Student: The target is a GntR family bacterial regulatory protein from Burkholderia: MQGFIETAVGRASESRATRLAQDWRPDFSRIRGHVAFAIADQIEEAIRAGLFRPGDRLPSQQAIADSLGFHPNTVYAAFREVARRGLIKGFAGRGTLVLDYALS

The starting design is a 71-residue minibinder: DIEDLSEEEQIELMYQLLKENFSPRTVRAVATGQASEEMYRRLFNFLKMQGFENLTEDQFERALRLYLERN

In silico complex, binder last:
């Protein structure tokens, strides 16, 4: 049991996992203090807990903002902070993908 | 801190927090009674979590009216 090596999940399982992760949203009840940092912390928590794996796509900034009523600038700042932490990167036409932070 | 602010200052701070962290569409919908009860509670509870532990609905609605006046 390799624990950290799950790169070979089948395409169907990968699509299903991506769809479940697309439904993930920040936990509104745990947002205290600086909102963008609180959202960023929850995204990092989800990544490190394995909900989002390297190569997985996060929910779009628009989807998060619209579903929770947040200002787009707040969600953008949260994504920028997670990217600054080295955990995600935006790719034109492909959305925001989780990076392989375990190899750094 | 919040306890050091007058009530008027607290209303002003709540207004600023709503404006900064929620979309204009959302705040306006809550303020005009056109949002779901769930969204009303989200904004109310958001302010409580920012430190307004004893927030009343009257104070919250005063902040919402201030939002409508200025936006």
């Amino acid at each position: 049991m390799q624990g950290f090596i799950e790169t070979a999940v089948g395409r169907a399982s990968e699509s299903r996992a991506t769809r479940l992760a697309q439904d993930w949203r920040p936990d509104f009840s745990r947002i205290r203090g600086h909102v963008a940092f609180a959202i960023a912390d929850q995204i990092e928590e989800a990544i490190r807990a394995g909900l989002f794996r390297p190569g997985d796509r996060l929910p779009s900034q628009q989807a998060i903002a619209d579903s929770l009523g947040f200002h787009p600038n707040t969600v953008y700042a949260a994504f920028r902070e997670v990217a600054r932490r080295g955990l995600i990167k935006g790719f034109a036409g492909r959305g925001t993908l989780v990076l392989d932070y375990a190899l750094s | 801190d919040i306890e050091d602010l007058s009530e008027e200052e607290q209303i002003e701070l709540m207004y600023q927090l709503l404006k900064e962290n929620f979309s204009p569409r959302t705040v306006r919908a809550v303020a005009t009674g056109q949002a779901s009860e769930e969204m009303y509670r989200r904004l109310f509870n958001f302010l409580k979590m920012q430190g307004f532990e004893n927030l009343t609905e009257d104070q919250f609605e005063r902040a919402l009216r201030l939002y409508l006046e200025r936006n």

Where do they meet?

Tutor: The structures and binding effects we discuss are all predicted, not measured. Binder F22 and F46 lie against a hydrophobic patch formed by target F28, V35 and F70. Beside it, binder N21 and S23 make backbone-to-backbone hydrogen bonds with target loop residues H71 and G69, respectively. From the binder's third helix, R42 reaches target F28, S67 and L68, while M49 and Q50 meet target R32 and G33.

Student: How should binder E69→R compare with the starting design?

Tutor: Binding is likely comparable. The charge reverses in helix 4, but neither side chain keeps contact with the target. The start remains the running best.

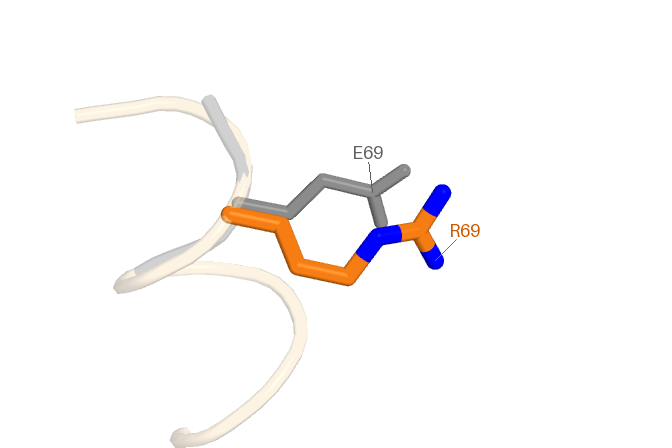
Binder E69→R, with the old side chain gray and the new orange; target residues, otherwise blue, are too distant to appear. These views use one predicted model apiece and draw its polar contacts as dashes; the text counts only contacts that most of the models share.

Student: In what direction, if any, would E53→T move binding?

Tutor: Predicted binding stays put. This loop position has no lasting target contact as glutamate or threonine, and the edit is dropped.

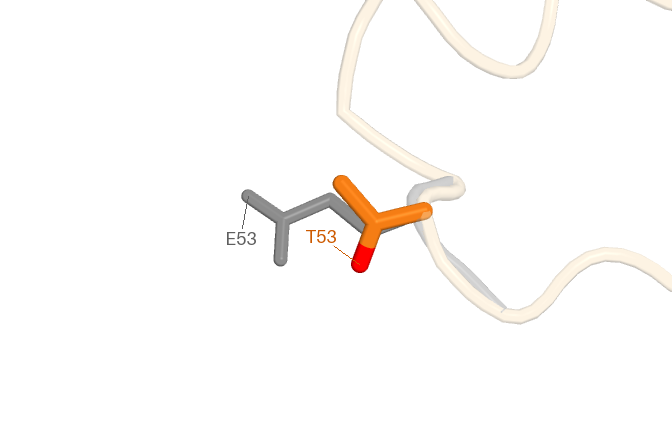
Binder E53→T, with no target residue close enough to draw.

Student: Is D4→N positive, negative or null for affinity?

Tutor: Null, most likely. It removes a charge from a loop position that engages the target neither before nor after. D4 stays.

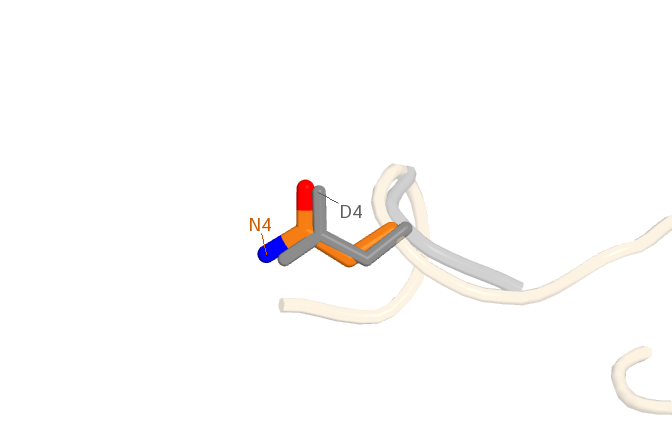
Binder D4→N, with no target residue nearby.

Student: Is S23→E an upgrade or a downgrade?

Tutor: A predicted downgrade. The loop serine bonds through its backbone to target G69, whereas the glutamate design has no reliable placement. A longer, charged side chain may fit poorly so near the target loop.

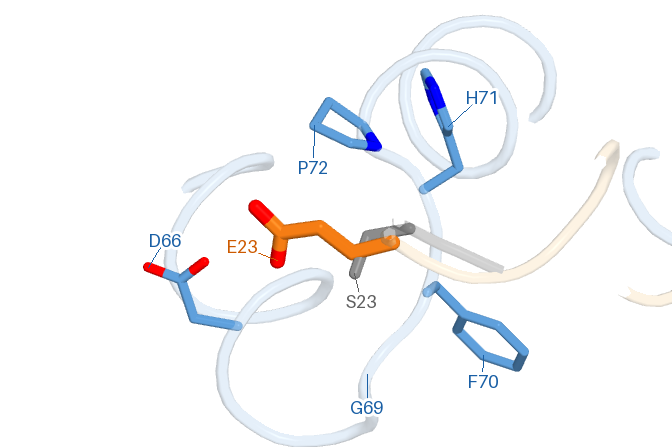
Binder S23→E beside target D66, G69, F70, H71 and P72.

Student: Does N21→F leave affinity unchanged?

Tutor: No, predicted affinity rises greatly. Like asparagine, phenylalanine at this helix 1 position touches target V35 and bonds to the H71 backbone. It adds packing against target T74 and a backbone hydrogen bond to it, while binder E20 loses its own bond to T74. The ring probably covers the nonpolar surfaces of V35 and T74 better than a small amide can. This becomes the running best.

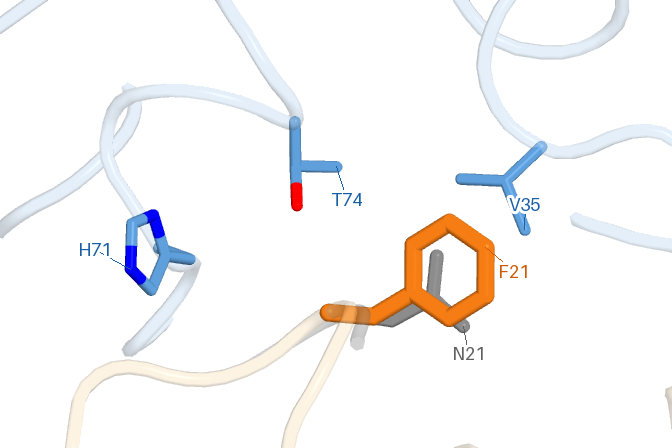
Binder N21→F with target V35, H71 and T74.

Student: What is expected of R42→K relative to that design?

Tutor: Binding is likely much impaired. Arginine rests against target F28 and L68 and hydrogen-bonds to the backbones of S67 and L68. Lysine retains only the F28 contact. Both are positive, so arginine's broad, multi-donor guanidinium group seems to matter beyond its charge.

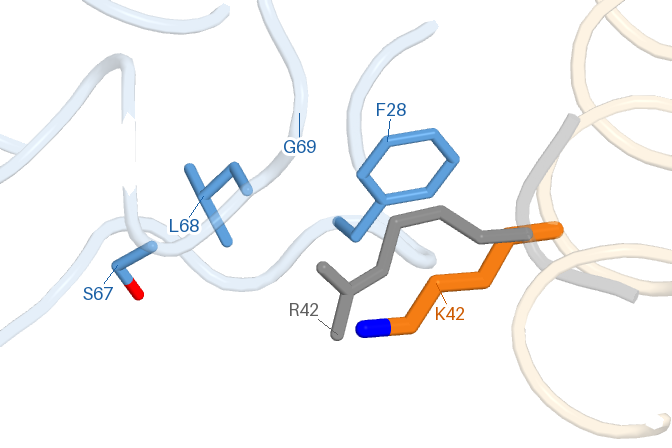
Binder R42→K with target F28, S67, L68 and G69.

Student: Which way would T26→S move binding?

Tutor: Neither way, by prediction. In helix 2, threonine touches target G69 and bonds to its backbone. Serine keeps the touch without the bond, suggesting that this bond and the methyl group add little. T26 stays.

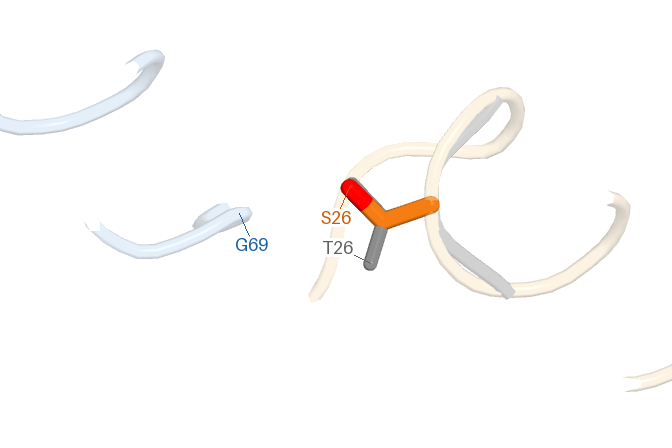
Binder T26→S beside target G69.

Student: How would you rate F22→Y for affinity?

Tutor: Strongly negative, most likely. This loop phenylalanine nestles against target F28 and F70, but tyrosine yields no dependable bound arrangement. Its hydroxyl may be crowded, or buried without a partner.

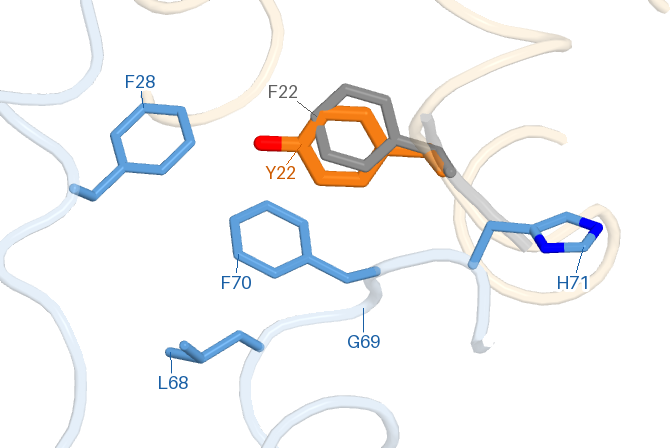
Binder F22→Y with target F28, F70 and neighboring residues.

Student: And is F22→N an upgrade or a downgrade?

Tutor: A large downgrade in predicted binding, again with no trustworthy placement. A short polar amide presumably cannot replace the ring's packing against target F28 and F70.

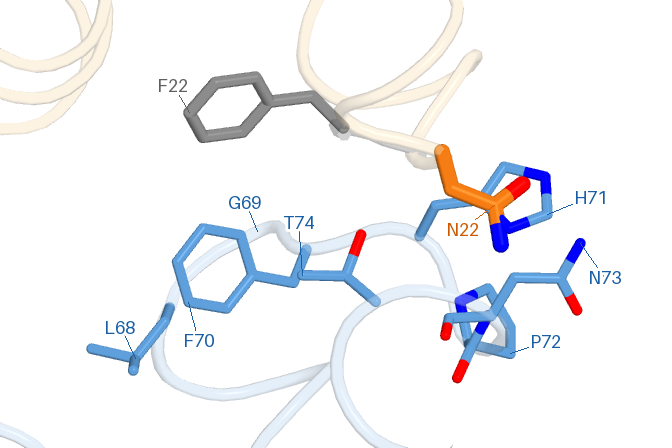
Binder F22→N laid onto the earlier design's pose, beside target residues L68 through T74.

Student: Does S23→N leave affinity intact?

Tutor: No, computed affinity drops. The backbone bond to target G69 survives, so the contacts do not explain the loss.

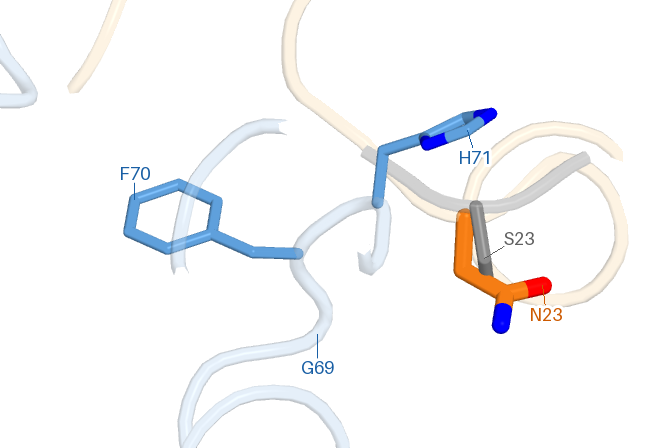
Binder S23→N with target G69, F70 and H71.

Student: How should S23→W compare with the running best?

Tutor: It likely binds far worse. Tryptophan keeps the bond to target G69 and adds packing on H71 and P72. Elsewhere, binder F46 gains contact with target F70, while binder T26 stops packing against G69. The bulk may shift the interface unfavorably. Glutamate, asparagine and tryptophan are all larger than serine and all fare worse, which suggests limited room.

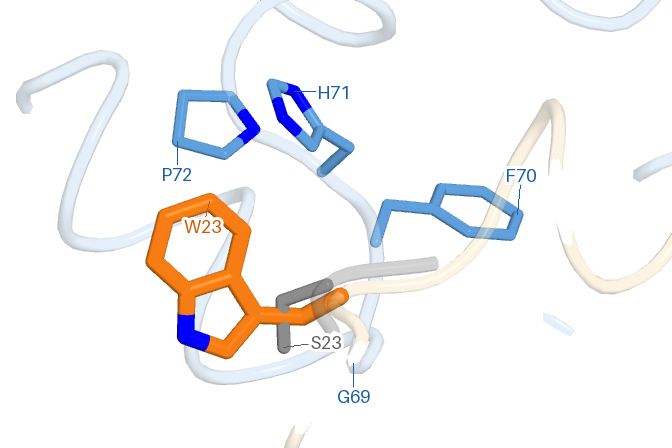
Binder S23→W with target G69, F70, H71 and P72.

Student: Where would P24→T take binding?

Tutor: Downward, in the prediction. Proline in helix 2 only grazes target H71, and threonine makes no persistent contact. With so little contact lost, proline's contribution may lie in holding the backbone beside the binding loop in shape.

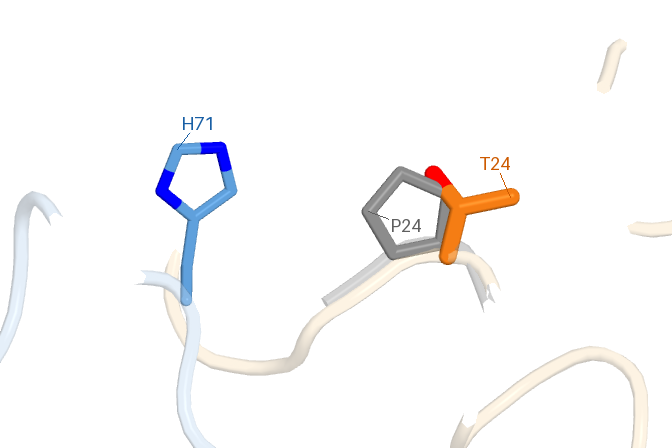
Binder P24→T near target H71.

Student: Would you call F22→S positive, negative or null?

Tutor: Very negative for affinity, most likely. Serine removes the ring that meets target F28 and F70, and the bound position becomes uncertain. All three replacements point to a need for a well-fitting nonpolar group. The running best still carries only N21→F.

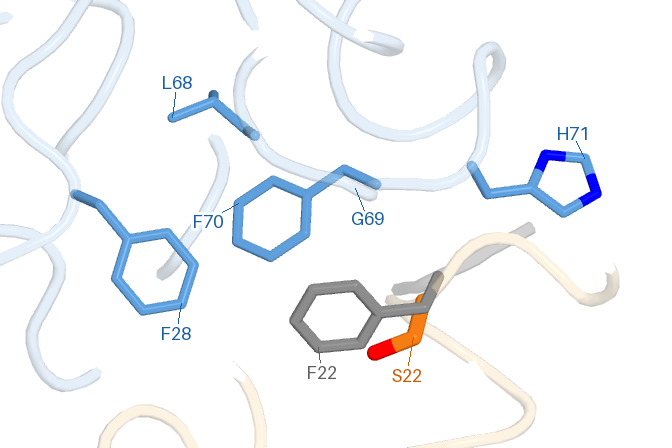
Binder F22→S with target F28 and residues L68 through H71.

Student: For binding, is M49→G an upgrade or a downgrade?

Tutor: A predicted upgrade. Methionine in helix 3 lies against target S29 and R32. Glycine gives up those contacts and forms a backbone-to-backbone hydrogen bond with target G33. Removing the side chain plausibly lets the two main chains approach. The edit joins N21→F in the running best.

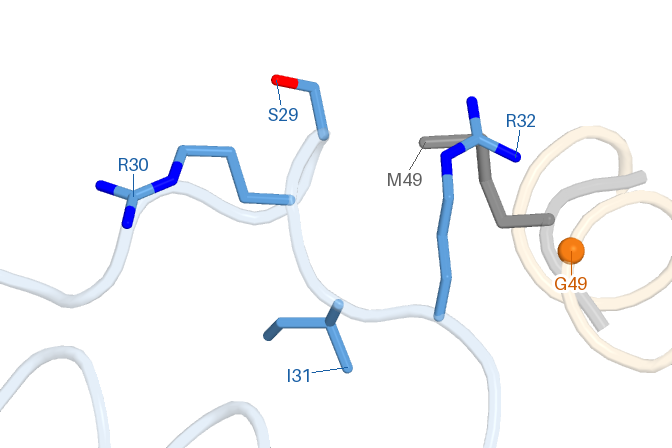
Binder M49→G with target S29, R30, I31 and R32.

Student: Does E20→K leave affinity where it is?

Tutor: No, modelled affinity increases, and the edit is carried forward. Both residues, in helix 1, merely brush target H71 and T74, so contacts do not account for the gain. An electrostatic effect is possible.

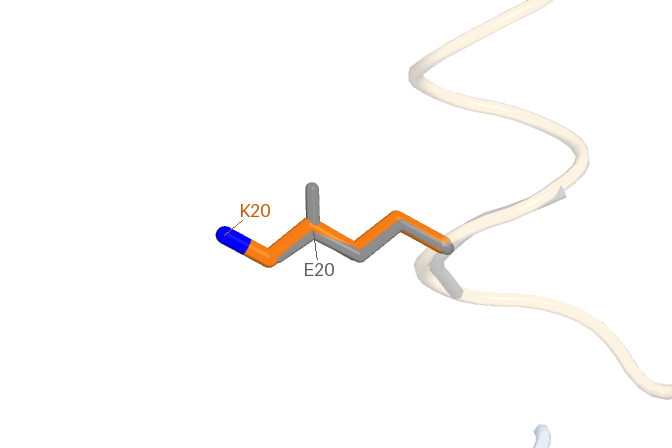
Binder E20→K, with no target residue close enough to draw.

Student: What is the expected outcome of K20→H against the running best?

Tutor: Likely comparable, so K20 stays. Histidine makes the same faint contacts with target H71 and T74. Since it is usually mostly uncharged, losing glutamate's negative charge may matter more than gaining a positive one.

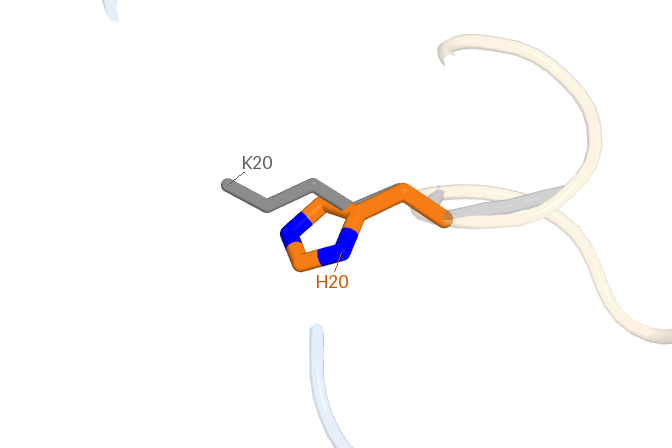
Binder K20→H, with no target residue within drawing range.

Student: Which design comes out best overall?

Tutor: E20→K/N21→F/M49→G, which has a confidently modelled interface and is predicted to bind far better than the start. Its sequence is: DIEDLSEEEQIELMYQLLKKFFSPRTVRAVATGQASEEMYRRLFNFLKGQGFENLTEDQFERALRLYLERN

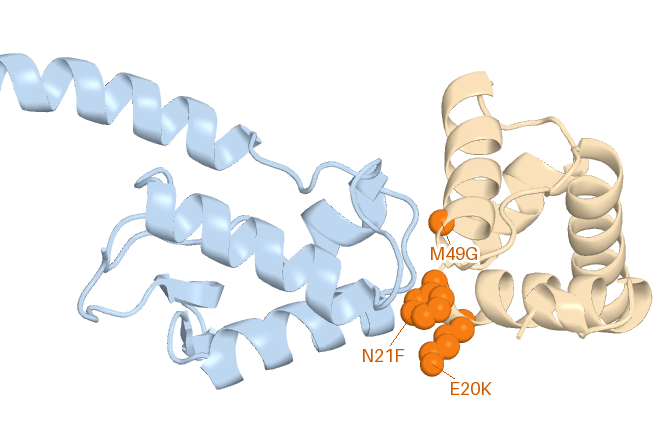
The final complex, with the target pale blue, the binder pale orange and E20→K/N21→F/M49→G marked by orange spheres.

Student: So what does this target want from a binder?

Tutor: The predictions favor nonpolar rings flanked by hydrogen bonds to the target's backbone. Binder F21 covers target V35 and T74, binder F22 fits against target F28 and F70, and binder R42 bonds to the backbone of target S67 and L68. Binder F46 and Q50 also sit in the interface, though no edit tests them.

Where the main chains meet, small residues are favored: binder S23 against target G69, and binder G49 against target G33. Nearby in the binder, the predictions prefer proline at 24 and lysine or histidine over glutamate at 20, and accept threonine or serine at 26. They disfavor polar replacements at 22, even tyrosine, larger side chains at 23, and lysine at 42. The edits away from the interface, at binder positions 4, 53 and 69, offer no expected gain.